Target, a rhodanese-related sulfurtransferase from Rhodobacterales: MLNFMMGRQATASRMSPQEAVTKSKNGEVIVVDVRDHNELMMTGKAEGAVHIPLSVLQMQVNPSSPDFHPALDTSKPIAVYCASGARSSMAAQVFQQHGFDEVHNIGGLGHWQMAGGNIERA

Starting minibinder, 65 residues: SEEERKRILKEFKKAEKEVLKIAKKLIKEGKNEEAKSIMVPIVMKYGQYAETPEMAKLMEKLFNQ

Co-folded model of the target and the binder:
């Protein structure tokens, strides 16, 4: 029982894109888009998502930094996405290193859309 | 340009094939940090142009372990 729970904690939590869409509407999760600016200009982003490009994420997720992003809150779960999940896998680790206890890689913008998530233009 | 995009995608496919082969071997040898060191540059360089399910799956494994 304990080893099973420890094993589950040792792997990334897998909030589904559908759960993220539902929880985002309720203010229960902060959705983060870590793609480059040009990608958002072409596609928009998940409705209500915070946009923090992976290249500057380290600077903006440290709660002790003056550059800490004002839309982030360490008391809430984070759901990160990129185009397919590769960049957001790295992003999830960066969040975890800065005091975010619950961080989920929800894959790509396409997964958000397939789950019924709305798109907002940047 | 479309020609530039095709060139970038060709570069990505070649780099991906080589890096995935080496990264899988490194992971089997327990050298996850070395596997990260060769995969991260590929994801960072090409991610806005192309991400594949195989790259995403392996990245998730490396960064969740």
């Amino acid at each position: 029982m304990l080893n099973f729970m420890m094993g589950r904690q040792a792997t990334a939590s897998r909030m589904s894109p559908q759960e993220a869409v539902t929880k985002s509407k309720n203010g229960e999760v902060i959705v983060v888009d870590v793609r480059d600016h040009n990608e958002l200009m072409m596609t928009g982003k998940a409705e209500g998502a915070v946009h923090i490009p992976l290249s500057v994420l380290q600077m903006q997720v440290n709660p002790s930094s003056p550059d800490f992003h004002p839309a982030l809150d360490t008391s809430k779960p984070i759901a990160v996405y990129c185009a397919s999940g590769a960049r957001s896998s790295m992003a999830a680790q960066v969040f975890q290193q800065h005091g975010f206890d619950e961080v989920h890689n929800i894959g790509g913008l396409g997964h958000w859309q397939m789950a019924g998530g709305n798109i907002e233009r940047a | 340009s479309e020609e530039e995009r095709k060139r970038i995608l060709k570069e990505f496919k070649k780099a991906e094939k080589e890096v995935l082969k080496i990264a899988k071997k490194l992971i089997k040898e327990g050298k996850n940090e070395e596997a990260k060191s060769i995969m991260v540059p590929i994801v960072m360089k090409y991610g806005q142009y192309a991400e594949t399910p195989e790259m995403a799956k392996l990245m998730e494994k490396l960064f969740n372990q």

The site centres on the target's C82–G85 loop and the following helix, which carries A86, R87, S89, M90 and Q93. Target residues R14, D36 and E39 add charge around it. The binder presents its second and third helices and the loop between them. Every structure and outcome here is computed by a predictive model, not measured. All replacements are in the binder.

## Variant 1

Would swapping the starting design for E51A+E60D improve binding?

Prediction: No, a large setback. No reliable pose emerges. Binder E51 hydrogen-bonds to target S84 and G85 and pairs with R87, which alanine's side chain cannot do. E60D shortens the acid paired with target R14, so either replacement could contribute.

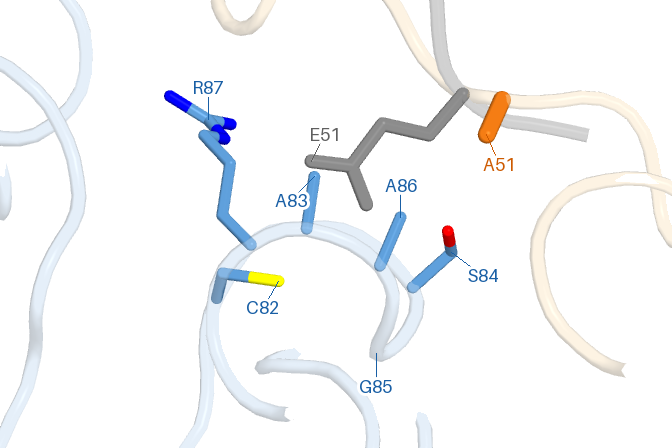
E51A overlaid on the earlier pose near target S84 and R87, with the old side chain gray, the new orange and the target blue. Each close-up shows one of several predicted models, with close polar atoms joined by dashes; the discussion ignores those that don't recur across predictions.

## Variant 2

Is V40I+M59L expected to enhance or reduce affinity?

Prediction: Expected to reduce it sharply. Both original side chains rest against target M90, and M59 also meets target A86. The variant has no dependable placement although both replacements are hydrophobic, suggesting that shape matters here.

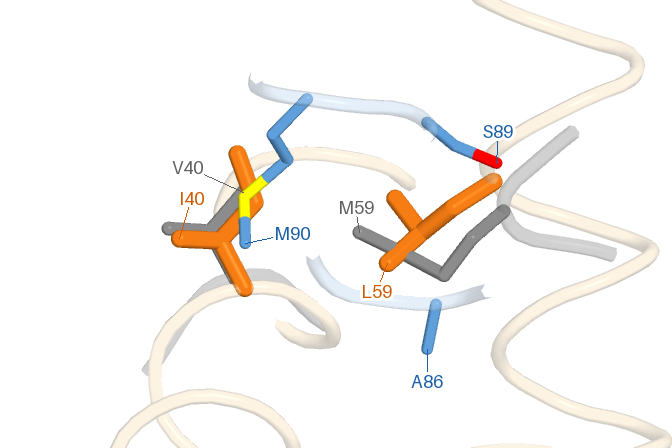
V40I+M59L overlaid on the earlier pose, beside target A86 and M90.

## Variant 3

What is the net effect of E60Q+F63Y on binding?

Prediction: A large net gain. On the third helix, Y63 keeps phenylalanine's packing against target S89, M90 and Q93 while adding a hydroxyl. Q60 gives up the salt bridge to target R14, and the binder's terminal Q65 gains contacts with target S89, A92 and Q96. Neither replacement can be credited alone, and both carry forward as the running best.

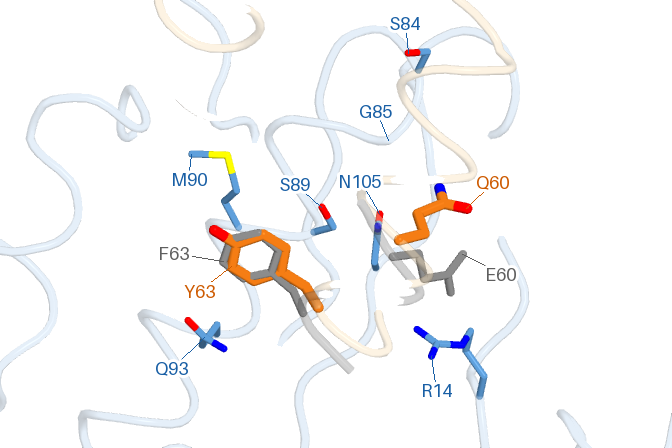
E60Q+F63Y with target R14, S89, M90 and Q93.

## Variant 4

Would E51F+Q60E+Y63F improve on the running best?

Prediction: No, a major setback. This amounts to the starting design with only E51F, and it no longer docks convincingly. The likely cause is that phenylalanine cannot supply the acid's bonds to target S84 and R87.

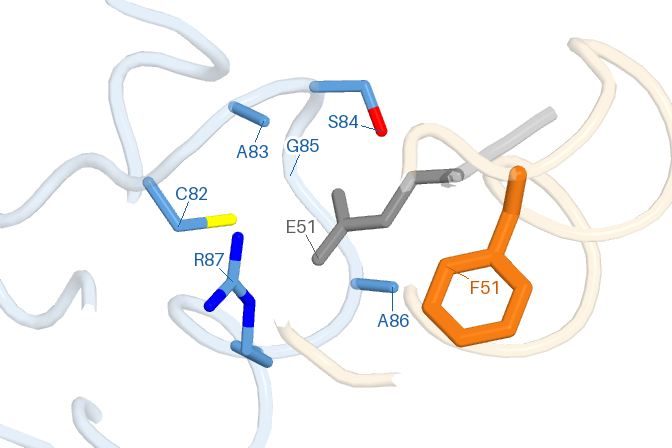
E51F overlaid on the earlier pose, against target C82–R87.

## Variant 5

Should Q48H+E51R strengthen or weaken binding?

Prediction: It should weaken it greatly. These binder loop positions hydrogen-bond to target D36 and S84, respectively. The variant's pose is unresolved, but arginine would put a positive charge near target R87, plausibly turning attraction into repulsion.

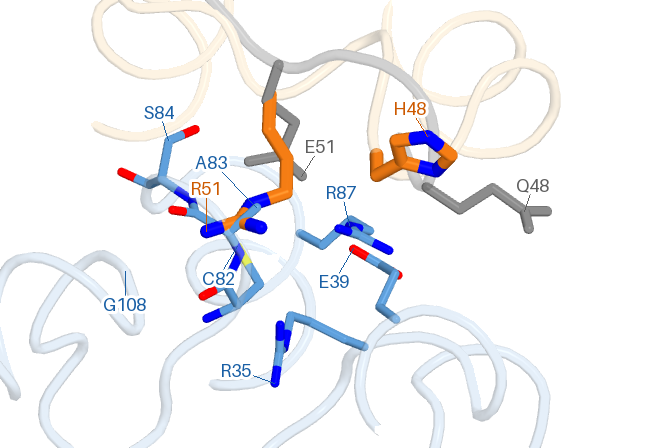
Q48H+E51R overlaid on the earlier pose, near target E39, S84 and R87.

## Variant 6

On balance, what does M44F+Q65M do to binding?

Prediction: A net loss. F44, on the second helix, still meets target L54 and M90 and adds S55. M65 lies against target A92 and V103 but loses the hydrogen bonds to Q96 and N105. Those lost bonds may outweigh the new packing.

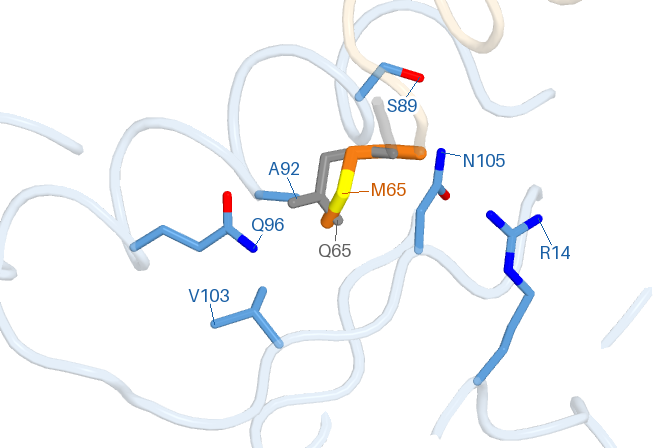
Q65M among target A92, Q96, V103 and N105.

## Variant 7

Would switching to Q48I+Q60T+Y63S help?

Prediction: No, a large setback. No trustworthy pose is found. Isoleucine cannot make glutamine's hydrogen bond to target D36, and serine removes the ring covering target M90. Both seem costlier than changing the lightly engaged binder Q60, though the effects are not separated.

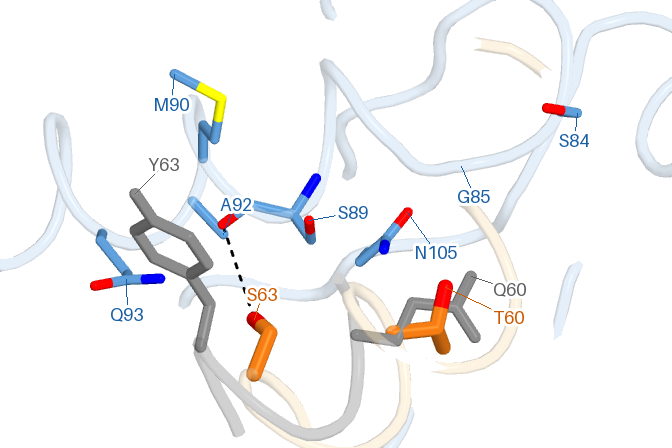
Q60T+Y63S with target S89, M90 and Q93.

## Variant 8

Is V40L+M59Q likely to raise or lower affinity?

Prediction: Likely to lower it steeply. The binder's placement becomes uncertain, as it does in variant 2 with these same positions. Polar glutamine may suit target A86 and M90 poorly, and the larger leucine may also disturb the fit.

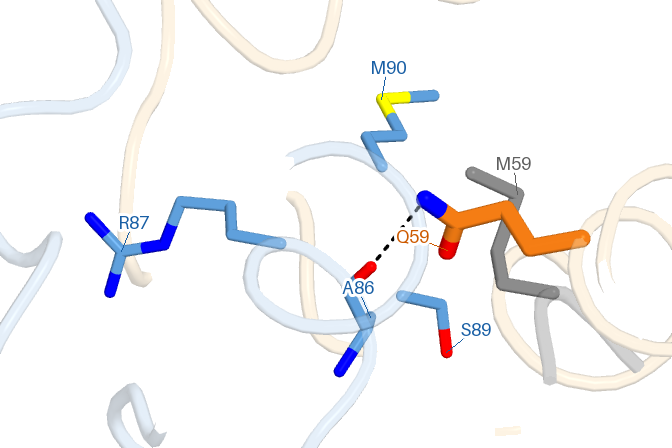
M59Q beside target A86 and M90.

## Variant 9

What is the net result of E51L+Y63V?

Prediction: A large loss in binding. The binder adopts a different pose, with L51 against target Q113 and V63 only grazing target M114. Removing both the acid and the ring apparently leaves too little to hold the original arrangement.

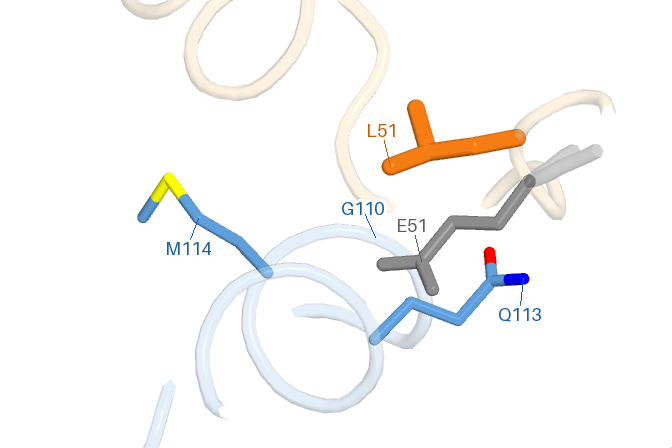
E51L near target Q113 and M114, with the old binder overlaid on the new pose.

## Variant 10

Would K10E+E51F+Q60E be an upgrade?

Prediction: No, a severe setback. Binder K10, on the first helix, has no lasting target contact. Keeping binder Y63 is not enough to secure a pose, which again suggests that phenylalanine at 51 is a poor partner for target S84 and R87.

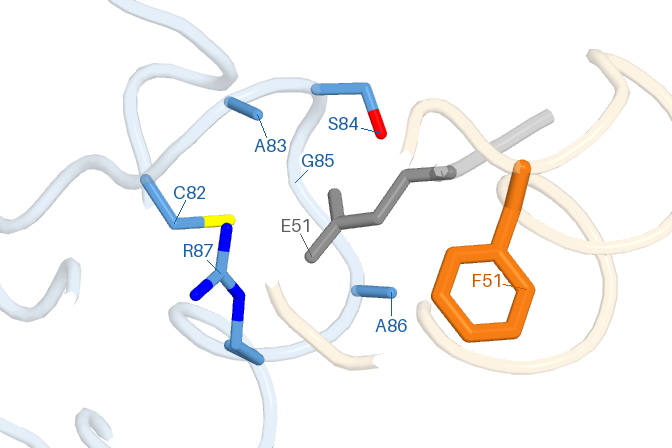
E51F overlaid on the earlier pose, facing target C82–R87.

## Variant 11

Is E51V+M59R expected to enhance or reduce affinity?

Prediction: Expected to reduce it greatly. No clear binding mode remains. Valine removes the acid paired with target R87, while arginine brings charge to the hydrophobic patch at target A86 and M90. Either could be damaging.

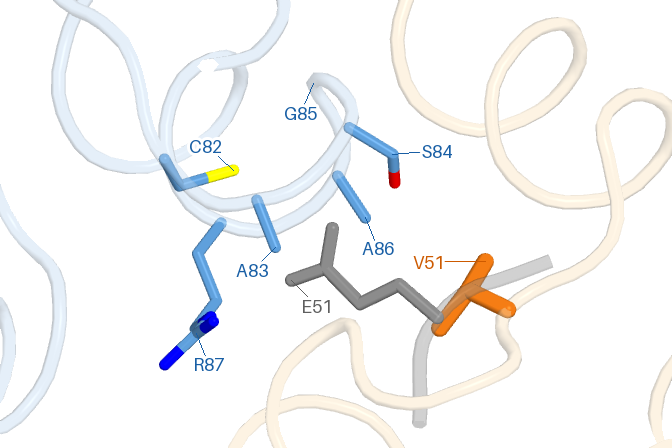
E51V overlaid on the earlier pose, near target S84 and R87.

## Variant 12

How does binding change overall with V43M+Y63H?

Prediction: A large net loss. Binder V43 sits against target A86 and R87, where methionine may be too long. Histidine offers target M90 a smaller, more polar ring than tyrosine. Without a reliable pose, both explanations are tentative.

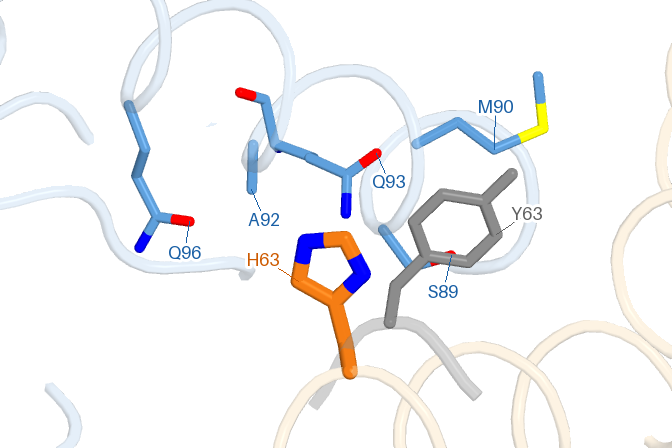
Y63H overlaid on the earlier pose, beside target S89, M90 and Q93.

## Variant 13

Would trading the running best for V40T+E51D+K61E improve binding?

Prediction: Yes, an improvement. D51 keeps the salt bridge to target R87 and hydrogen-bonds to the target backbone from A83 through A86. The shorter acid seems to nest in this loop, where backbone NH groups can stabilize a negative charge.

T40 still touches target M90, E61 makes no steady contact, and hydrogen bonds from binder G47 and Q48 are lost. D51 is the likeliest source of the gain, though it is not tested alone. All three replacements carry forward.

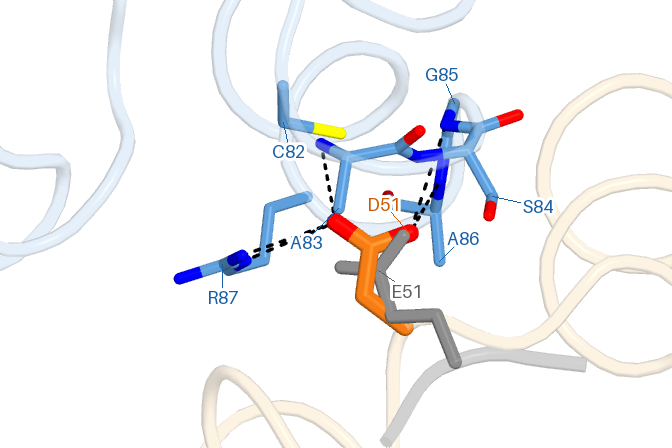
E51D with target C82–R87.

## Variant 14

Should P41K+L58I+Q60D raise or lower affinity?

Prediction: It should raise it. D60 restores a salt bridge to target R14, and binder Q48 now hydrogen-bonds to target D36 and N38. Neither K41 nor I58 steadily touches the target, so any contribution is probably indirect. All three join the running best. Aspartate's acceptance at 60 also hints that E51A is the main problem in variant 1.

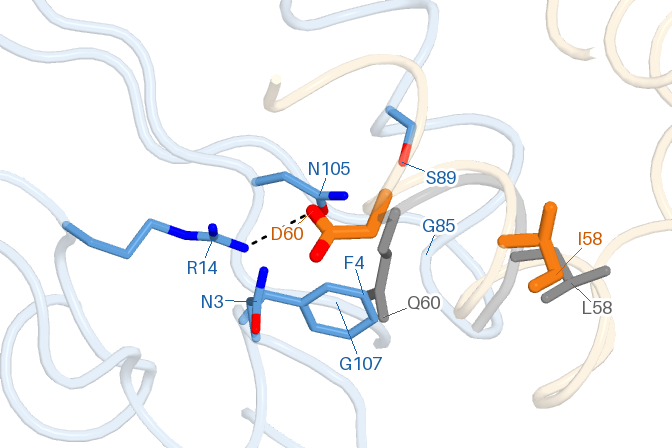
L58I+Q60D with target R14, S89 and N105.

## Variant 15

What net effect does M44G+D60S have?

Prediction: A net loss in binding. Glycine gives up the contact with target M90 and may loosen the binder's second helix. Serine loses the salt bridge to target R14 and merely brushes S89. Both plausibly contribute.

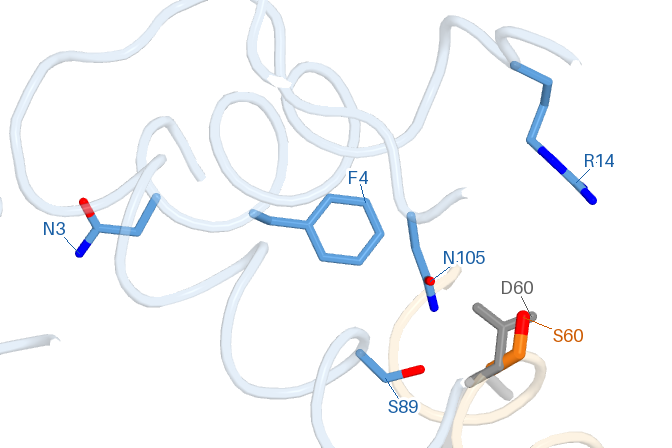
D60S near target R14 and S89.

## Variant 16

Would D51F+T52S make a better binder?

Prediction: No, a large setback. The binder cannot be placed with confidence. Its T52 only skims target S84, so the probable cause is exchanging the nested acid for a bulky, uncharged ring.

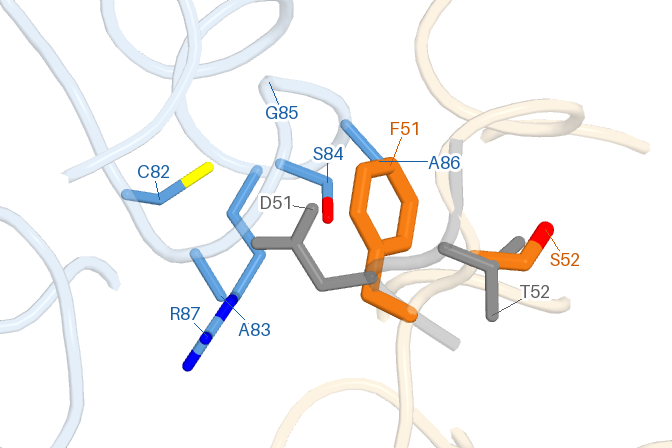
D51F+T52S overlaid on the earlier pose, against target C82–R87.

## Variant 17

Is Q48I+D60E expected to strengthen or weaken binding?

Prediction: Expected to weaken it greatly. I48 still touches target E39 but loses the hydrogen bonds to D36 and N38, while E60 keeps the salt bridge to target R14. The contacts point to Q48I, although the longer acid may also carry a cost.

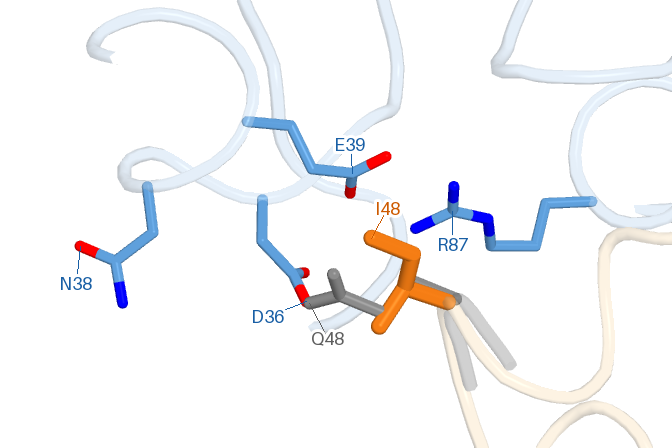
Q48I with target D36, N38 and E39.

## The final design

The best design overall is variant 14, V40T+P41K+E51D+L58I+E60D+K61E+F63Y relative to the start. It is predicted to bind far better than the starting design, with a confidently modelled interface.

Final sequence: SEEERKRILKEFKKAEKEVLKIAKKLIKEGKNEEAKSIMTKIVMKYGQYADTPEMAKIMDELYNQ

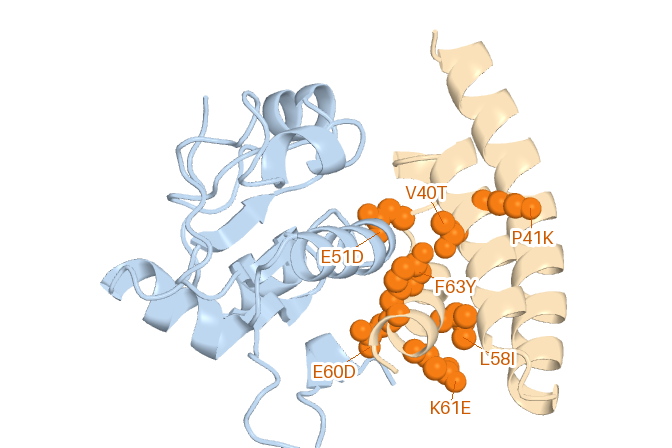
The final complex, with the target pale blue, the binder pale orange and side chains that differ from the start as orange spheres.

## What does this target want from a binder?

The predictions favor an acid at binder position 51, preferably aspartate, to engage the target's A83–A86 backbone and R87. They also favor glutamine at 48 for target D36 and N38, and a large aromatic ring at 63, tyrosine in the best design, over target S89, M90 and Q93. Aspartate at 60 pairs with target R14, though the gain in variant 3 suggests that this bridge is optional.

Around target A86 and M90, the favored binder keeps V43, M44, A56 and M59, with compact threonine or valine at 40. The predictions argue most consistently against losing the acid at 51. They also disfavor isoleucine at 48, smaller side chains at 63, and reshaping or charging the hydrophobic patch. Because the replacements come in groups, these preferences for individual positions remain inferences.